# Reshaping a minibinder against CheD

The surface covered by this binder was mostly loops, with a few strand residues and a little helix, offering a mixture of greasy side chains, polar groups and exposed backbone. It belonged to the probable chemoreceptor glutamine deamidase CheD from Rhodobacterales.

The target sequence: MTHLRSRSGNVTHVMQGQLYISQTPGESLTCILGSCVAACVHDPALRIGGMNHFLLPGRDPHDTGSVRYGARSMEALIDALLHKGADRQRLNVWLFGGANVLGTQTGIGAANSAFAVDFTRAQGLTLRGSDLGGTRGRRVHFTPATGDPRVDYMQSDGIDDPIAGPLGAPGVELF

The starting binder, 64 residues long: MSIKDYLKAFKKVVDLAKKGKISIDEAFKRFKEIYIEGIFEFEDNRDNQELIYDSYIEVVQYFQ

Here is the predicted structure of the unmutated complex.
């Protein structure tokens, strides 16, 4: 029996400053991350989930409610799921991104990573896994209905990553 | 040019501006040029376009 399922045209790209939720089986969300962070969130009982993609840590200093900032982006994603009947205590969170792809000392990726972890914990949410930091861009693919995040590195060809030690390879998934 | 070449180009401009070898205005001009060129280079590669955009936003935000 074949289990091949075609990846349909139901792939939605979550651009910077956007978020989406879905309960539709077979629907996928994807994003590309440099210094930005994406959270993937899933309620396994309702089989609903979503993904955001934020650019800056903390809150908009002008209090515009911009989802480009991590705090509002995370709040909006969680609130959207709760509005659909999800239960905060059941939510599973995965965090990805926050790389220093330019090799500069901007600090933005590190700040996004730290913010995302701290926010998730402060909100009492279950952090099921993360793949944060480093120097390579990431492609994240998430199936909201099943809660299955995948991550691939985009530029895994440099000296800084050909041997990652005994444990392994870039793109190790933590579920 | 590869995606790695564009990222190095952004980094080079950041380094020059931080060292005061070019003005901030000149750095923004070069960031924009790198961004535009990368978007055209990768018109059939959405992943690379998105990484170019992410990198452009990072460097602009750093100098503001």
């Amino acid at each position: 029996m074949t289990h091949l399922r075609s990846r349909s045209g139901n792939v939605t790209h979550v651009m910077q400053g956007q978020l989406y939720i879905s309960q539709t089986p077979g629907e996928s969300l994807t994003c590309i991350l440099g210094s930005c962070v994406a959270a993937c969130v899933h309620d396994p009982a309702l089989r609903i989930g979503g993904m955001n993609h934020f650019l800056l840590p903390g809150r908009d200093p002008h209090d515009t409610g911009s989802v480009r900032y991590g705090a509002r982006s995370m709040e909006a994603l969680i609130d959207a799921l709760l509005h659909k009947g999800a239960d905060r205590q059941r939510l599973n969170v995965w965090l990805f991104g926050g790389a220093n792809v330019l090799g500069t000392q901007t600090g933005i990726g590190a700040a996004n990573s730290a913010f995302a972890v701290d926010f998730t914990r402060a909100q009492g949410l279950t952090l099921r896994g993360s793949d944060l930091g480093g120097t390579r861009g990431r492609r994240v693919h998430f199936t909201p209905a099943t809660g299955d995040p995948r991550v691939d590195y985009m530029q895994s060809d440099g000296i800084d990553d050909p041997i990652a030690g005994p444990l392994g390879a870039p793109g190790v998934e933590l579920f | 040019m590869s995606i790695k070449d564009y990222l190095k180009a952004f980094k080079k401009v950041v380094d020059l501006a931080k060292k005061g070898k070019i003005s901030i205005d000149e750095a923004f001009k070069r960031f924009k040029e790198i961004y535009i060129e990368g978007i055209f280079e990768f018109e059939d590669n959405r992943d690379n376009q998105e990484l170019i955009y992410d990198s452009y936003i990072e460097v602009v935000q750093y100098f503001q």

The binder met this surface with its first and third helices. Each step made one or more swaps in the best design so far and was compared with it. However plausible they seem, all the structures and binding effects here were computed, and none was measured.

## Ile3→Leu

We begin in helix 1, where Ile3, which had no lasting contact with the target, became leucine. Predicted affinity increased, and the swap was kept. Leu3 only grazed target Met154, so the contacts offered little explanation.

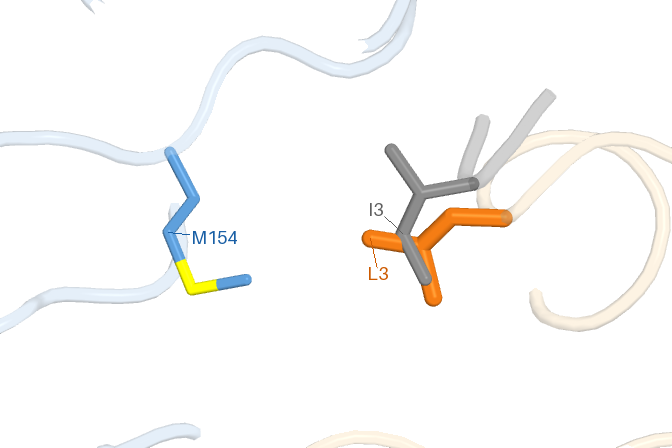
Ile3→Leu beside target Met154, with the old side chain gray, the new one orange and the target blue. These views use one predicted model apiece and draw its polar contacts as dashes; some don't hold up in repeat predictions, and the text doesn't count them.

## Asp54→His and Glu58→Thr

Next came two acids in helix 3. Asp54 hydrogen-bonded to the target backbone at Gly34, Ser35 and Cys36, while Glu58 bonded to target Thr106 and lay against Ser35 and Ile108. Computed binding went down sharply, and no reliable pose emerged. A carboxylate suits a row of backbone NH groups, so losing Asp54 may have hurt, though neither swap was tested alone.

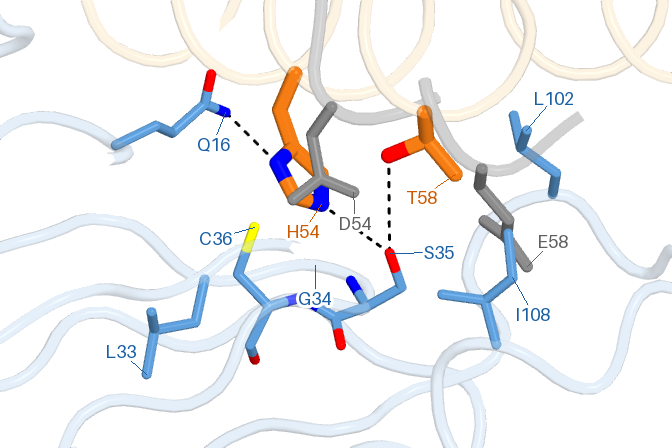
Asp54→His and Glu58→Thr near target Gly34, Ser35, Cys36 and Ile108.

## Glu58→Asp

This step shortened Glu58, the partner of target Ser35, Thr106 and Ile108, while keeping its charge. Predicted binding was reduced. Asp58 still bonded to Thr106 and touched Ile108, but it missed Ser35, and the binder shifted. Reach probably mattered here.

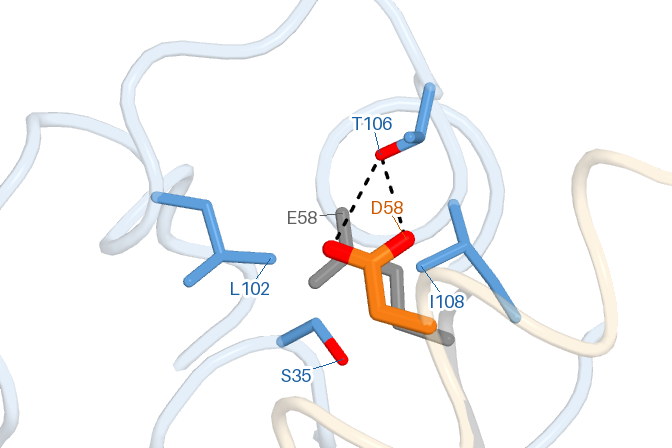
Glu58→Asp with target Ser35, Thr106 and Ile108.

## Asp47→Tyr and Tyr62→Leu

Before these swaps, Asp47 formed a salt bridge with target Arg139 and touched Ile32, while Tyr62 rested on target Thr106. The variant was far inferior by the score and could not be placed with confidence. Losing the charge pair was a plausible cause, but Leu62 may have contributed.

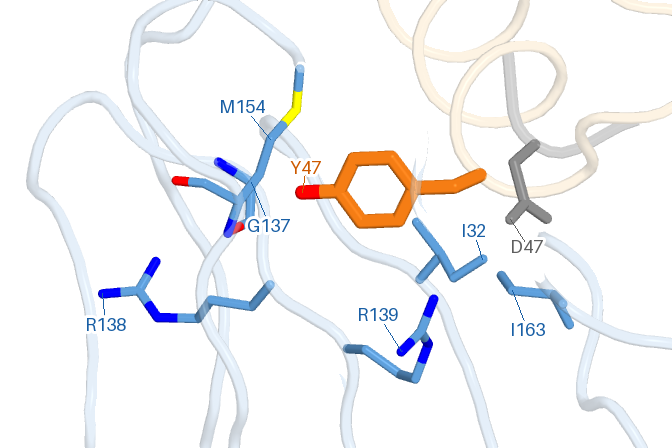
Asp47→Tyr near target Ile32 and Arg139.

## Ser55→Asn

Ser55, which sat against target Leu102, became the larger asparagine. Predicted affinity decreased. Asn55 still touched Leu102, but binder Lys11 lost target Gly103. Perhaps a bulkier polar group fitted less comfortably beside the leucine.

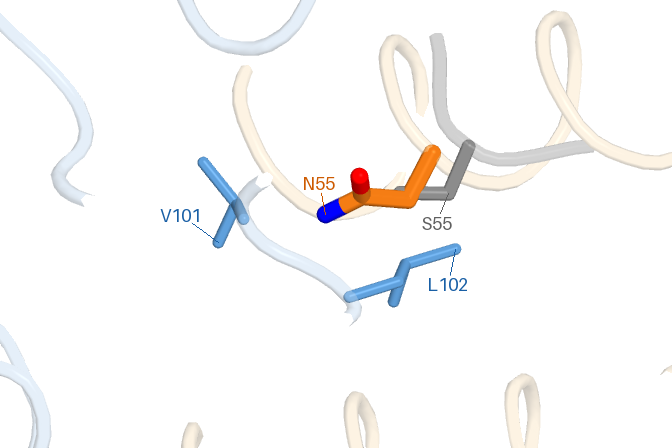
Ser55→Asn beside target Val101 and Leu102.

## Lys4→Phe and Leu7→Val

Back in helix 1, Lys4 had no regular partner, while Leu7 leaned on target Leu102. With both swapped, the modelled interface deteriorated badly. Val7 touched target Val101 and Leu102, but the binder moved and its Phe10 left Leu102; Phe4 found no partner. The shorter valine may have drawn the helix out of position, although its effect was not isolated.

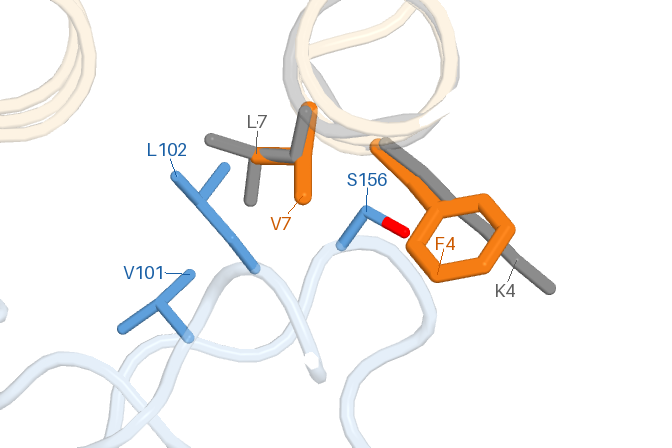
Lys4→Phe and Leu7→Val with target Val101 and Leu102.

## Leu3→Pro, Asp15→Glu and Tyr62→Leu

Of these three, Leu3 brushed target Met154, Asp15 brushed target Thr104, and Tyr62 lay on target Thr106. Computed binding fell steeply, leaving no dependable pose. Proline can disturb a helix, and leucine lacks tyrosine's broad ring, but the blame could not be divided.

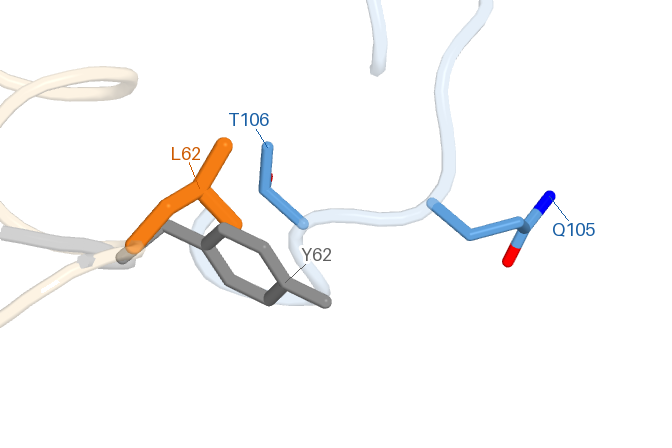
Tyr62→Leu, laid onto the earlier design's pose, near target Gln105 and Thr106.

## Glu50→Leu and Tyr53→Ser

Glu50 lay against target Met15 and Ile32 and made a backbone hydrogen bond to target Gln16, which binder Tyr53 also touched. Predicted binding was improved, and both swaps were carried forward. Leu50 nestled among target His13, Met15 and Ile32, whereas Ser53 scarcely reached Gln16. Leucine probably suited that largely greasy patch better than a charge did, though the swaps were judged only together.

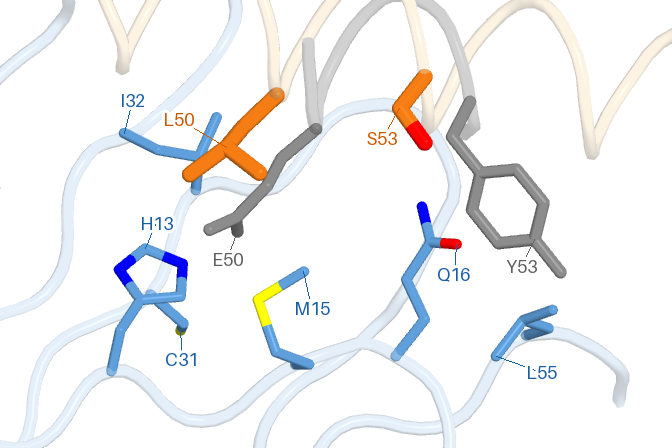
Glu50→Leu and Tyr53→Ser with target His13, Met15, Gln16 and Ile32.

## Asp47→Ala

Now Asp47 changed alone, giving up the carboxylate that paired with target Arg139 beside Ile32. Predicted affinity decreased greatly, and the binder's placement became uncertain. Taken with the earlier tyrosine variant, this suggested that the salt bridge was an anchor.

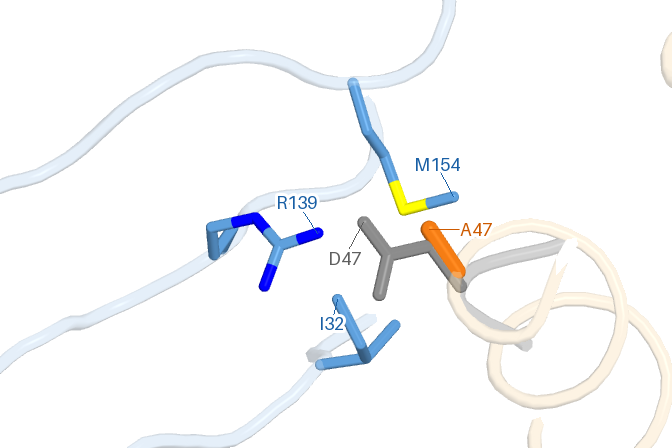
Asp47→Ala, laid onto the earlier design's pose, near target Ile32 and Arg139.

## Ile57→Ser

Ile57, which rested against target Leu55, became a small polar serine. Computed binding went far down. Ser57 hydrogen-bonded to target Gln16, but the binder adopted a different pose. With serine also at position 53, this stretch of helix may have had too little bulk to seat itself.

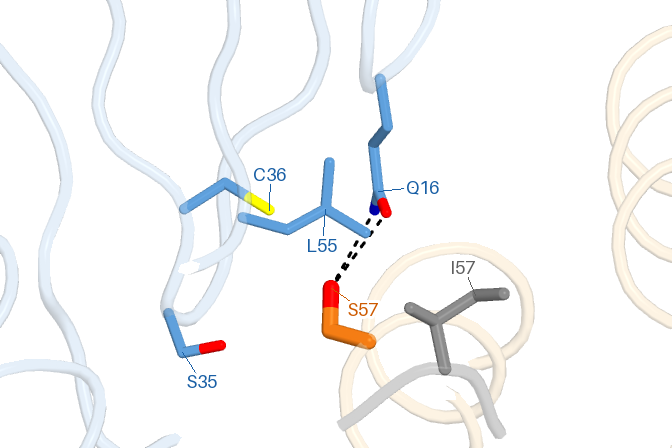
Ile57→Ser with target Gln16 and Leu55.

## Ile36→Lys, Ser53→Tyr and Ile57→Ser

Here Ile36, in helix 2, had no steady target partner, Ser53 grazed target Gln16, and Ile57 touched target Leu55. The modelled interface improved greatly, and all three swaps were kept. Tyr53 lay against Gln16 again, while Ser57 bonded to Gln16 and retained the Leu55 contact. Lys36 made no lasting contact.

So the same serine appeared in opposite outcomes. The restored tyrosine may have supplied the packing it needed, although an indirect contribution from Lys36 could not be excluded.

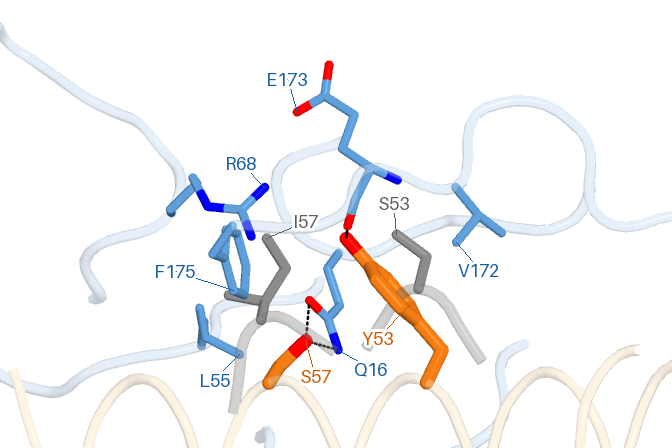
Ser53→Tyr and Ile57→Ser near target Gln16 and Leu55.

## Ile39→Lys, Leu50→Ile and Leu51→Phe

Ile39 had no regular partner, but Leu50 covered target His13, Met15 and Ile32, and Leu51 met target Ile32, Gly137 and Met154. Predicted binding was greatly reduced, with no trustworthy pose. Both interface positions had stayed hydrophobic, so shape may have been the trouble, unless Lys39 disturbed the binder itself.

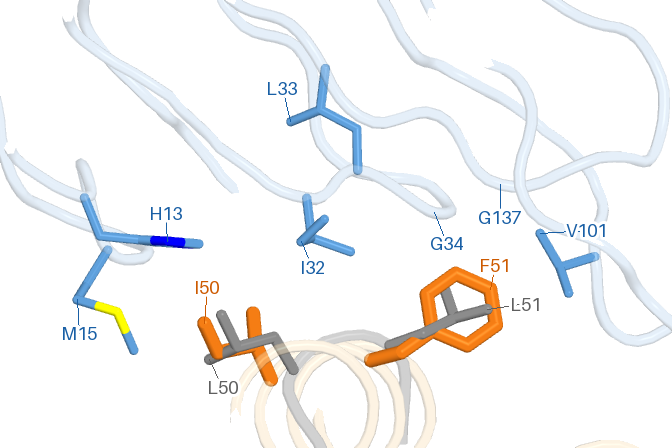
Leu50→Ile and Leu51→Phe with target His13, Met15, Ile32 and Gly137.

## Phe42→Tyr and Asn45→Met

Neither Phe42 in helix 2 nor Asn45 in the following loop consistently touched the target. Swapping them gave a design far inferior by the score. The new residues had no steady partners either, yet the binder shifted and helix 1 lost contacts with target Leu102 and Gly103. The contacts did not reveal why it moved.

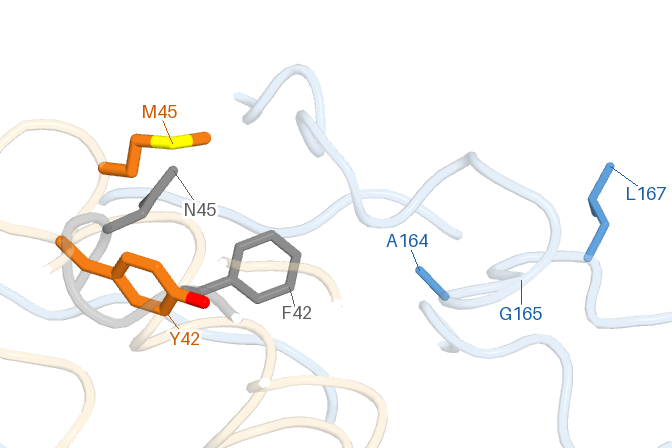
Phe42→Tyr and Asn45→Met with target Ala164, Gly165 and Leu167.

## Asn48→Ile and Val59→Gln

Asn48 only skimmed target Met154, as Val59 did target Leu102. After these swaps, the modelled interface deteriorated severely. Ile48 and Gln59 added faint contacts with target Ile159 and Thr104, respectively, but the pose moved and binder Leu7, Phe10 and Lys11 lost contacts. Those losses probably outweighed the gains.

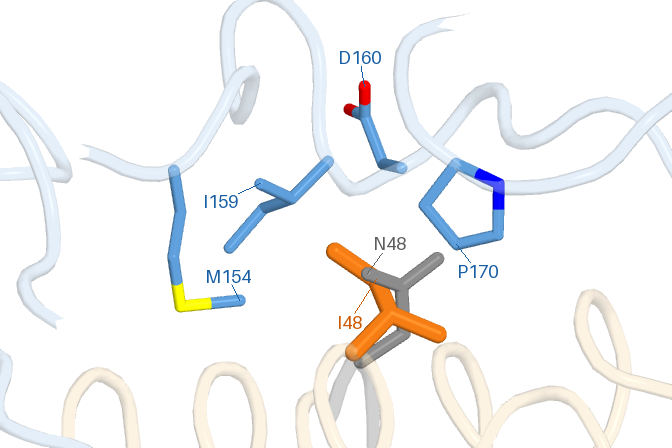
Asn48→Ile near target Met154 and Ile159.

## Asn48→Lys, Leu51→Val and Val60→Leu

This step replaced Asn48, just touching target Met154, Leu51, seated on target Ile32, Gly137 and Met154, and Val60, which had no steady partner. Predicted affinity dropped sharply. In a shifted pose, Val51 hardly reached Ile32, and the other two made no lasting contact. Valine was plausibly too short, though it was not tested alone.

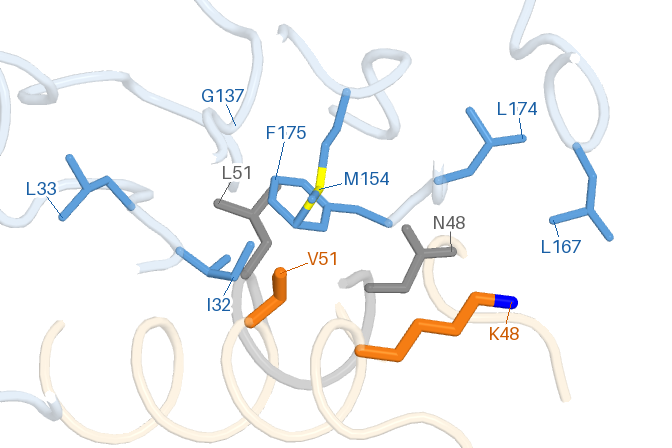
Asn48→Lys and Leu51→Val with target Ile32, Gly137 and Met154.

## Tyr35→Phe and Gln61→Phe

Tyr35 had no persistent target contact, while Gln61 lay across target Leu55 and Leu56. With phenylalanine at both, computed binding went down steeply, and no convincing pose remained. A ring might seem suited to two leucines, but it may have crowded them, or the binder may have needed Tyr35's hydroxyl.

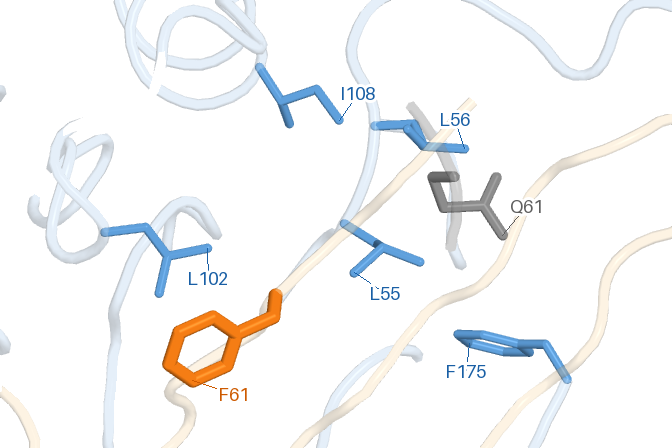
Gln61→Phe, laid onto the earlier design's pose, near target Leu55 and Leu56.

## Tyr35→Trp

Tyr35, still without a regular target partner, became tryptophan. Predicted binding was much reduced. Trp35 reached target Met15, but the binder shifted and its Lys18 lost a hydrogen bond to the backbone of target Gln105. Both replacements at position 35 lacked tyrosine's hydroxyl, hinting that its particular shape and polarity helped indirectly.

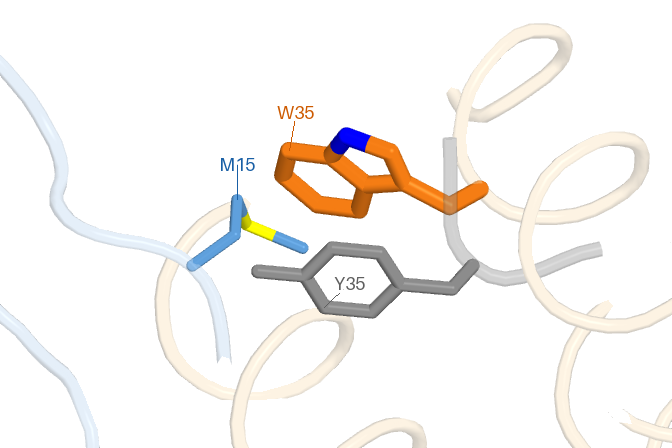
Tyr35→Trp beside target Met15, with the old binder laid onto the new pose.

## What this target wants

The best design overall came from the step combining Ile36→Lys, Ser53→Tyr and Ile57→Ser. It differed from the start by Leu3, Lys36, Leu50 and Ser57, was far superior by the score, and had a confidently predicted interface.

Its sequence: MSLKDYLKAFKKVVDLAKKGKISIDEAFKRFKEIYKEGIFEFEDNRDNQLLIYDSYSEVVQYFQ

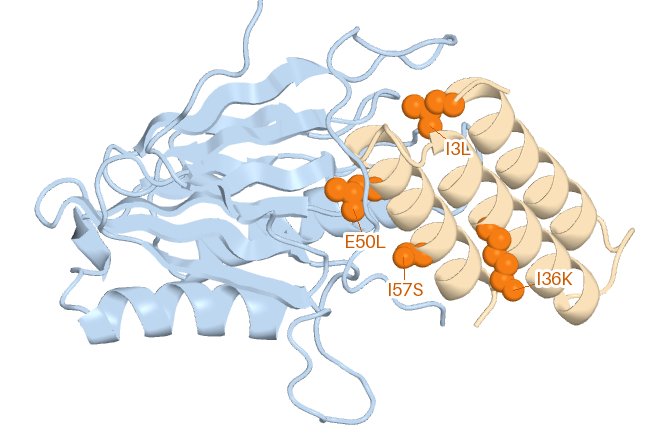
The final complex, with the target pale blue, the binder pale orange and side chains that differ from the start as orange spheres.

The predictions favored three acids along binder helix 3: Asp47 facing target Arg139, Asp54 against the target backbone from Gly34 to Cys36, and the longer Glu58 reaching target Thr106. Among them, they favored leucines at 50 and 51 around target Ile32, and Tyr53 with Ser57 at target Gln16. Binder Gln61 and Tyr62 extended that face, while Leu7, Phe10 and a small Ser55 gathered around target Leu102, and Lys11, Val14 and Lys18 followed the same target loop.

The predictions argued against removing or shortening those acids, reshaping the interface leucines, or placing serine at both 53 and 57, although several of these lessons rested on combined swaps. They also favored keeping Tyr35 and treating residues outside the interface with care, since a new contact was seldom worth a shift in the whole binder.